Scientist: How does this starting design, a 94-residue minibinder, sit on the carrier domain of chalcone synthase cfoA from Aspergillus candidus?

Target: DLIEALVMAETVSACTIDAGPESESNTDWLRRHFDQPFSFLGLSSMAGVVLRDRLAGLTGLDDLPNTLVFDYSTPAAVSTYLHGRL

Starting design: PSPKERLIANIMAEIRAVAYSGDGEEEALRRAKRIFDKVLKIARENRGDVAFVSELAMYTFVSHQNMVARKGIDKKRALELYVELIHGLLKIQQ

Folding the sequences together gives this model.
Amino acid sequence: DLIEALVMAETVSACTIDAGPESESNTDWLRRHFDQPFSFLGLSSMAGVVLRDRLAGLTGLDDLPNTLVFDYSTPAAVSTYLHGRL
Amino acid sequence: PSPKERLIANIMAEIRAVAYSGDGEEEALRRAKRIFDKVLKIARENRGDVAFVSELAMYTFVSHQNMVARKGIDKKRALELYVELIHGLLKIQQ
């Protein structure tokens, strides 16, 4: 699922910004935990806002809620939401 | 590794080669564009294998973001190229 691939890659990037250069090794872990809350995955509230902004820019959906990762609290839920909008 | 795993590894290696090169921003973006055209070709040739195309895309996205960060490429230019890739892949999967 390409939308899942996009959400996963952007979540890895958001976590890498907070956690350093281990993004590729974290990809397999994130794939296994795609249905877990962003908070469990280590994504800060501020990184969640950045993630929303990046997804809006990448999809062209300017009206994504600022609370996206709060309202759709797992990468899977965000992916499902985006799939409905795209 | 399987042939499809090798394809992904080769794409990641090509992007990594750009990331660690002495290329300036313009050449890095030109090389990235050529790599993305290759990814789109591979995706078209394998569109029936949804799992593979999704995995290829994911590793390409991650590798590209790492390259952009390492080379300090202008955010707007990096985004424009990335959006082109995403839209191309979405068309293939329709």

Colleague: Its third and fourth helices form the interface. Binder Met58, Phe61 and Ile86 cover a largely nonpolar patch including target Leu2, Ala5, Leu6, Ala9 and Leu58. Nearby, binder Tyr59, Gln65 and Tyr82 hydrogen-bond to charged target residues. Every structure and binding effect here is computed, not measured.

Scientist: How would you describe the impact of lysine in place of the binder's Asn66?

Colleague: Negligible, by prediction. The hydrogen bond to target Ser23 disappears and lysine finds no steady partner, so that bond seems dispensable.

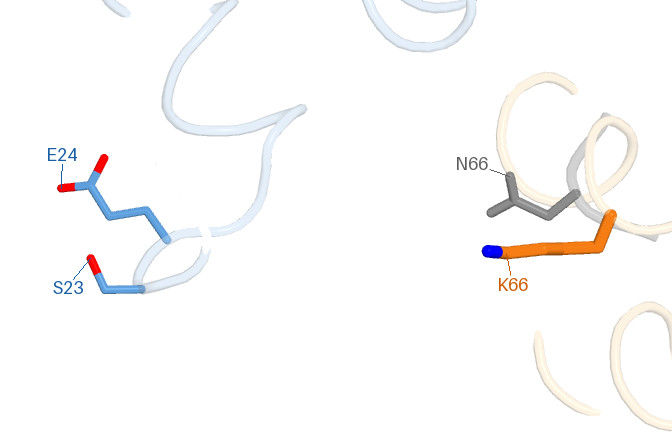
Lysine (orange) in place of Asn66 (gray), with target Ser23 and Glu24 (blue). These views use one predicted model apiece and draw its polar contacts as dashes; some don't hold up in repeat predictions, and the text doesn't count them.

Scientist: Is the effect of lysine in place of Ser54 positive, negative or null?

Colleague: Negative for predicted affinity. Serine rests against target Asp1 and hydrogen-bonds to its backbone. With lysine, no reliable bound arrangement emerges, perhaps because there is little room.

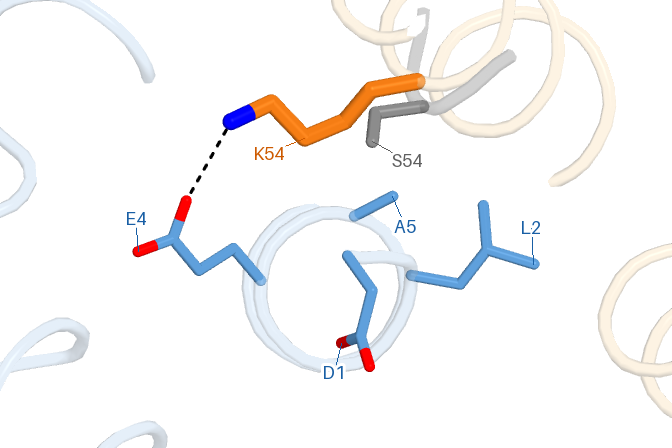
Lysine in place of Ser54, with target Asp1, Leu2, Glu4 and Ala5.

Scientist: Is binding better with glutamine in place of Tyr82?

Colleague: Not better; it's predicted to be unchanged. Glutamine gives up tyrosine's hydrogen bond and packing with target Glu10 but still lies against target Leu58, which may suffice.

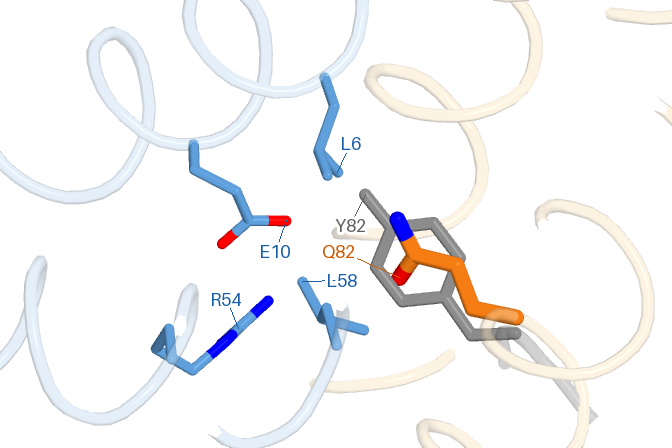
Glutamine in place of Tyr82, with target Leu6, Glu10, Arg54 and Leu58.

Scientist: Is the variant with glutamine in place of Tyr59 and tryptophan in place of Leu89 worth pursuing?

Colleague: No, it's expected to bind worse. Tyrosine contacts target Thr27, Asp28 and Arg31, while leucine meets target Leu2. The variant cannot be placed confidently, and neither change can be blamed alone.

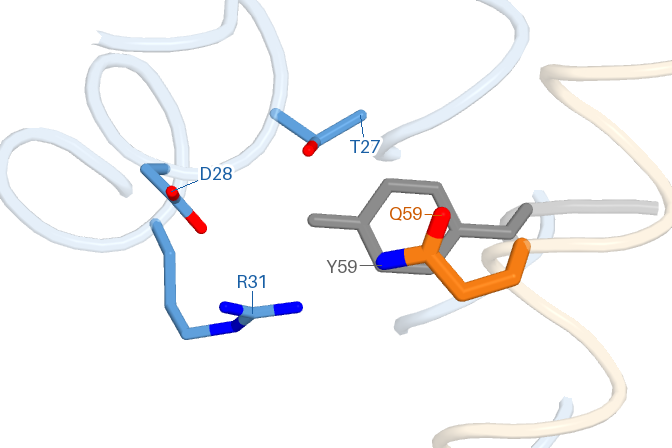
Glutamine in place of Tyr59, with target Thr27, Asp28 and Arg31.

Scientist: What's your verdict on phenylalanine in place of Ser54: help, hindrance or neither?

Colleague: A predicted hindrance. Serine's fit against target Asp1 again gives way to an uncertain complex. Two chemically different, bulky replacements suggest that size matters here.

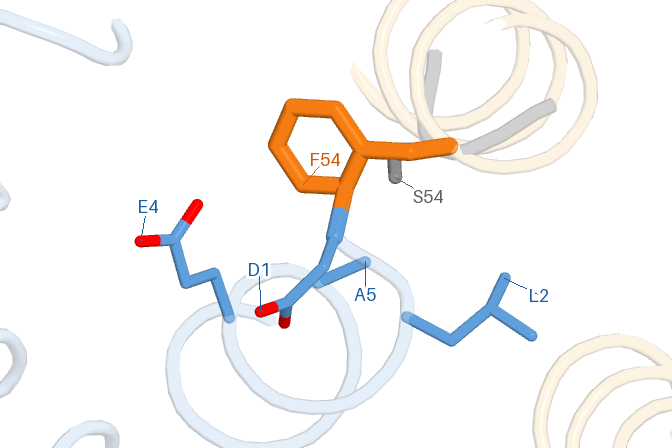
Phenylalanine in place of Ser54, with target Asp1, Leu2, Glu4 and Ala5.

Scientist: What impact does lysine in place of Val50 have?

Colleague: A negligible one, as modelled. This third-helix valine only grazes target Asp1, and lysine makes no lasting contact despite its complementary charge. The starting sequence remains the working design.

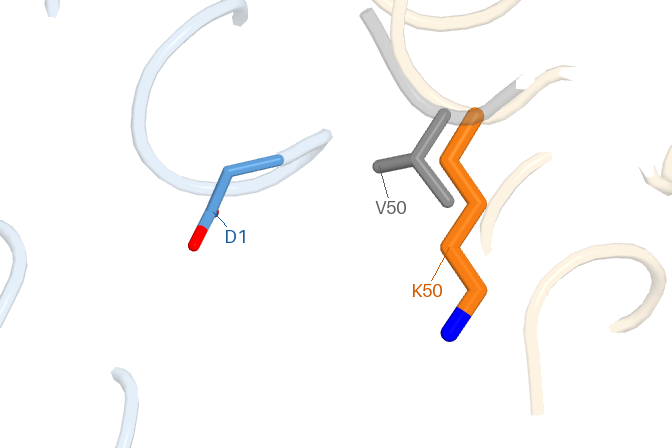
Lysine in place of Val50, with target Asp1.

Scientist: Is valine in place of Ile86 positive, negative or null for affinity?

Colleague: Strongly positive in the prediction, so it enters the working design. Isoleucine touches target Leu6 and Leu58, whereas valine keeps only Leu6. However, binder Tyr82 now reaches target Leu6, and binder His87 hydrogen-bonds to the backbone of target Leu58. Removing one carbon may let the fourth helix settle better.

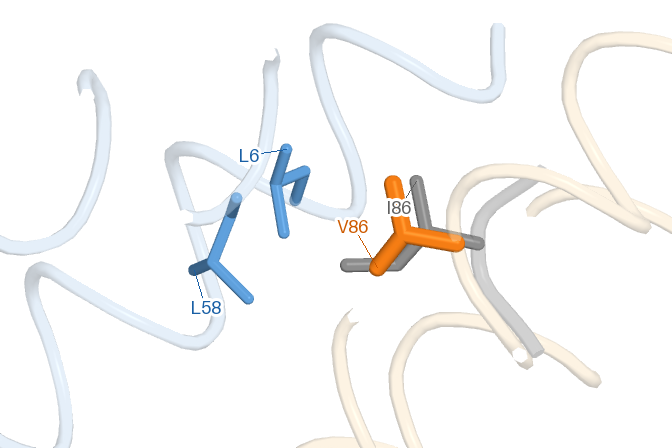
Valine in place of Ile86, with target Leu6 and Leu58.

Scientist: Is binding better with aspartate in place of Glu55?

Colleague: No, it's predicted to be far worse. Glutamate on the third helix forms a salt bridge with target Arg31, which the shorter aspartate hardly reaches. Hydrogen bonds from binder Ser54 to target Leu2, and from binder Gln65 to target Glu10 and Arg54, also go. New contacts elsewhere apparently don't compensate.

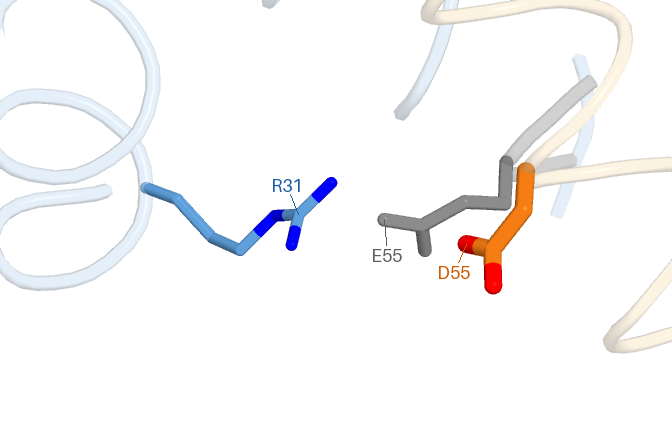
Aspartate in place of Glu55, with target Arg31.

Scientist: Is aspartate in place of Glu55 worth pursuing alongside glycine in place of Ala57?

Colleague: No, computed binding is far worse. Glycine, like alanine, only brushes target Leu2. The salt bridge to target Arg31 survives this time, so breaking it cannot explain both results. Both variants lose the bonds from binder Ser54 to target Leu2 and binder Gln65 to target Glu10, suggesting a wider shift.

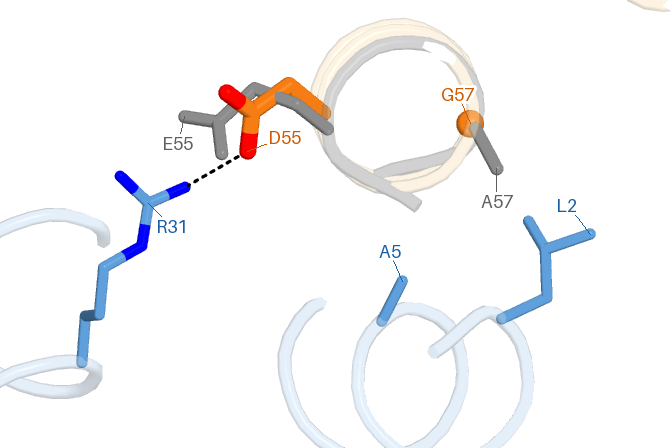
Aspartate in place of Glu55 and glycine in place of Ala57, with target Leu2, Ala5 and Arg31.

Scientist: Your verdict on threonine in place of Ala57 with tryptophan in place of Val86?

Colleague: A major hindrance, by prediction. Alanine sits near target Leu2 and valine against target Leu6, but the variant has no dependable placement. Crowding by tryptophan is plausible, though threonine could contribute.

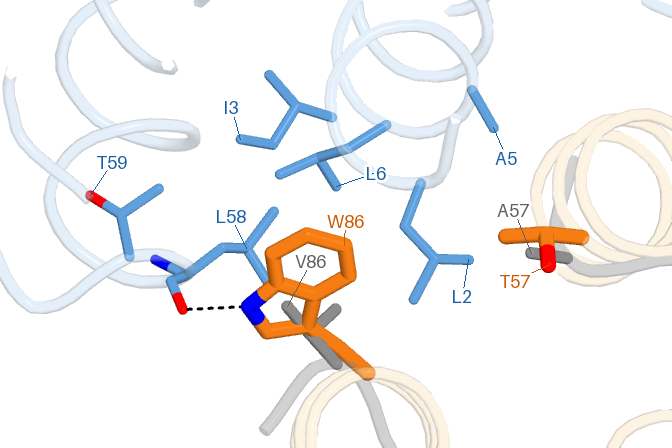
Tryptophan in place of Val86 and threonine in place of Ala57, with target residues including Leu2, Leu6 and Leu58.

Scientist: How would you describe the impact of lysine in place of Val50 with asparagine in place of Tyr82?

Colleague: Very negative, as modelled. Lysine again finds no partner. Asparagine only skims target Leu58, where tyrosine covers it along with target Leu6 and Glu10. That lost packing is the likelier cause, since the longer glutamine keeps some and is tolerated in the starting design, but the changes aren't separated here.

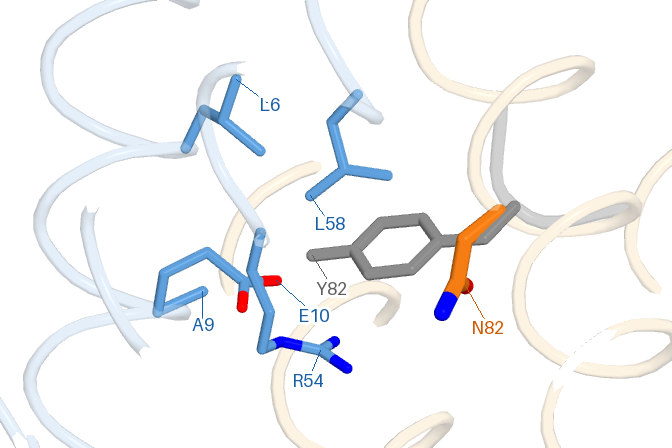
Asparagine in place of Tyr82, with target residues including Leu6, Glu10 and Leu58.

Scientist: Is the effect of alanine in place of Tyr59 positive, negative or null?

Colleague: Negative for computed affinity. Alanine loses the ring's contact with target Thr27, and binder Ser54 and Gln65 lose hydrogen bonds. A methyl group may be too small to support this edge.

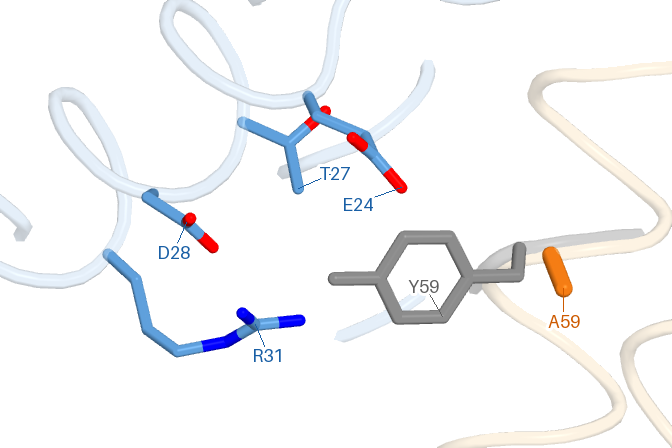
Alanine in place of Tyr59, with target Glu24, Thr27, Asp28 and Arg31.

Scientist: Is binding better with leucine in place of Met58?

Colleague: Yes, it's predicted to be far better, and the working design takes the change. Leucine retains methionine's contacts with target Ala5, Met8 and Thr27 and adds Ala9. Its branched, less flexible side chain may fit this nonpolar surface more snugly.

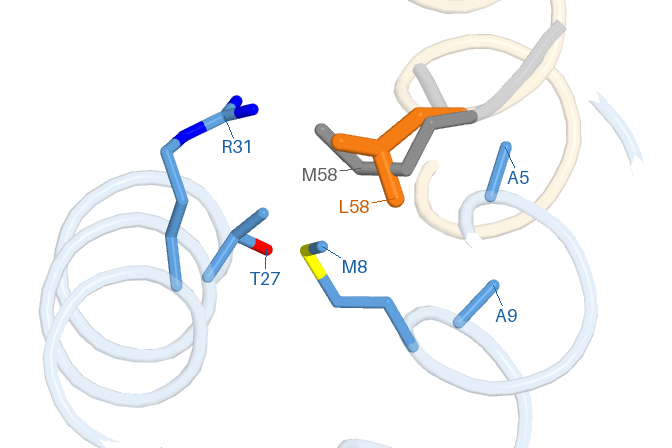
Leucine in place of Met58, with target Ala5, Met8, Ala9, Thr27 and Arg31.

Scientist: Is glutamine in place of Tyr59 worth pursuing alone?

Colleague: Not for binding, which is expected to stay about the same. Here tyrosine lies against target Glu24 and Thr27 and hydrogen-bonds to Asp28 and Arg31, while glutamine merely grazes Thr27. The contacts don't explain why glutamine is tolerated and alanine isn't. Tyrosine stays.

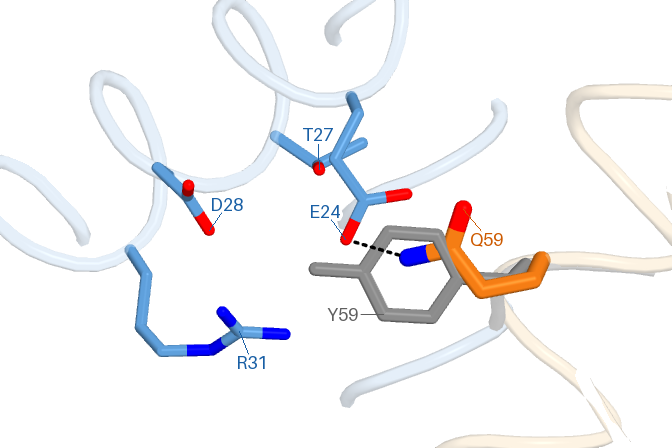
Glutamine in place of Tyr59, with target Glu24, Thr27, Asp28 and Arg31.

Scientist: Could you give me your verdict on asparagine in place of Gln65 with alanine in place of Val83?

Colleague: A predicted help, and both are carried forward. Asparagine keeps the hydrogen bonds to target Glu10 and Arg54 and adds one to Ser13. Alanine, like valine, touches target Leu58. Binder Val86 now meets that leucine too, and binder Leu79 reaches target Arg54. Shorter side chains may allow a closer approach, but the credit belongs to the pair.

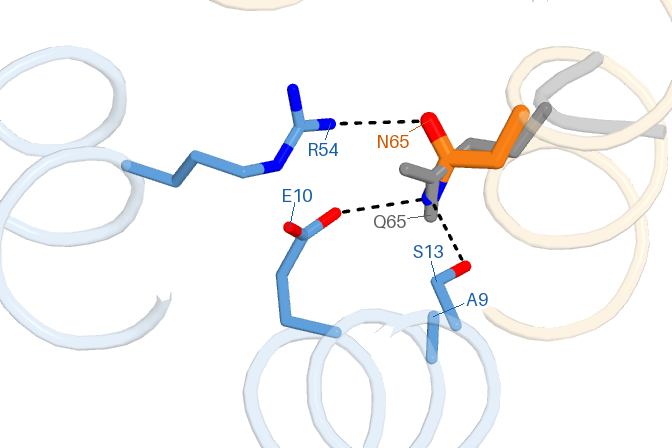
Asparagine in place of Gln65, with target Ala9, Glu10, Ser13 and Arg54.

Scientist: What is the impact of asparagine in place of His87?

Colleague: Negative, as computed. Histidine here hydrogen-bonds to the backbone of target Thr59. Asparagine makes only glancing contact with target Leu58 and Thr59, probably because it lacks the reach.

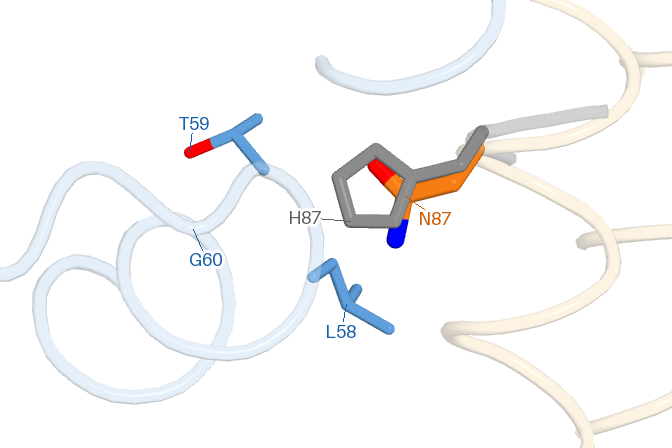
Asparagine in place of His87, with target Leu58, Thr59 and Gly60.

Scientist: Is tyrosine in place of Phe61 positive, negative or null?

Colleague: Strongly negative for predicted affinity. The ring still covers target Ala5, Leu6 and Ala9 but loses Leu2. The added hydroxyl is probably costly to bury among nonpolar side chains.

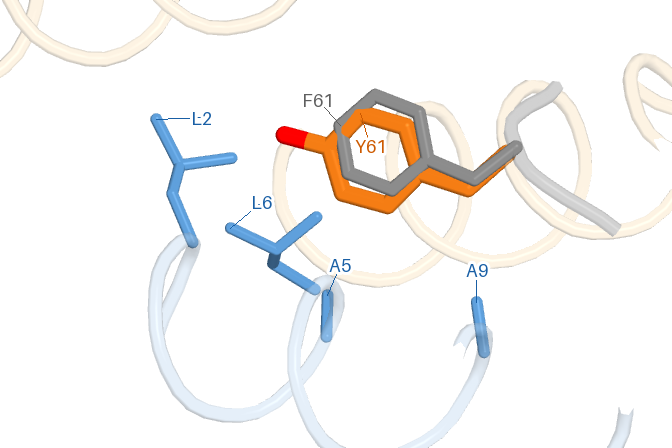
Tyrosine in place of Phe61, with target Leu2, Ala5, Leu6 and Ala9.

Scientist: Is binding better with alanine in place of the binder's Leu58?

Colleague: No, modelled binding is far worse. Alanine holds on to target Ala5 but loses Met8, Ala9 and Thr27, presumably leaving a gap. Binder Ser54 and Asn65 also lose hydrogen bonds.

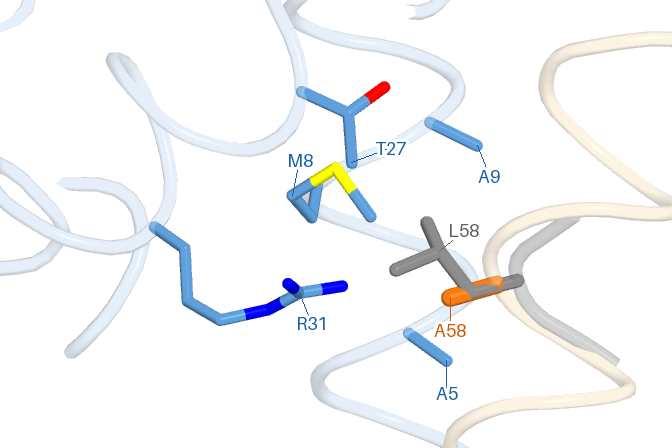
Alanine in place of binder Leu58, with target Ala5, Met8, Ala9, Thr27 and Arg31.

Scientist: Is the variant with asparagine in place of Phe61 and valine in place of Leu90 worth pursuing?

Colleague: No, it's predicted to bind far worse. Both original residues contact target Leu2, with phenylalanine also spanning Ala5, Leu6 and Ala9. The variant yields no trustworthy complex. Lost nonpolar coverage is a likely reason, though each change's share is unknown.

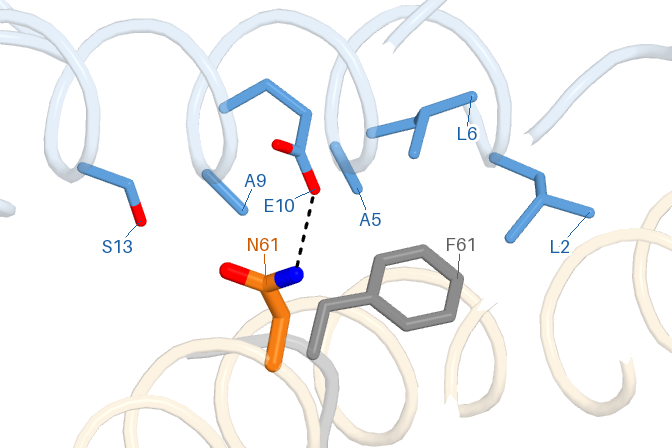
Asparagine in place of Phe61, with target residues including Leu2, Ala5, Leu6 and Ala9.

Scientist: Which design ranks best overall?

Colleague: The one with valine in place of Ile86, leucine in place of Met58, asparagine in place of Gln65 and alanine in place of Val83. It is predicted to bind far better than the start, with a confidently modelled interface.

Its sequence is: PSPKERLIANIMAEIRAVAYSGDGEEEALRRAKRIFDKVLKIARENRGDVAFVSELALYTFVSHNNMVARKGIDKKRALELYAELVHGLLKIQQ

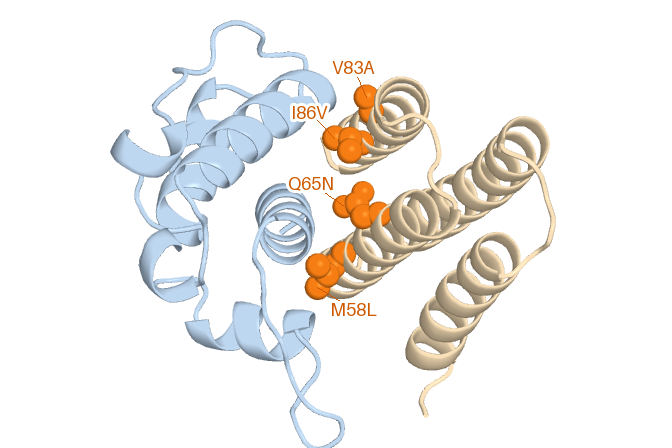
The whole final complex, with the target pale blue, the binder pale orange and side chains that differ from the start as orange spheres.

Scientist: So what does this target want from a binder?

Colleague: The predictions favor a closely fitted nonpolar center. On the binder, that means leucine at 58 and phenylalanine at 61 over the target's first helix, with a compact valine at 86 against target Leu6 and Leu58. Binder position 82 seems to need enough length to reach target Leu58.

Around that center, they favor a small serine at binder position 54, glutamate at 55 facing target Arg31, and histidine at 87 reaching the target backbone. Asparagine at 65 is favored together with alanine at 83. Binder positions 50 and 66 tolerate lysine in the starting design, and 59 tolerates glutamine in a later one.

They argue against bulk at binder position 54, aspartate at 55, alanine at 58 or 59, polar groups at 61 and asparagine at 87. Asparagine at 82 and tryptophan at 86 or 89 also look risky, though that evidence comes only from paired changes.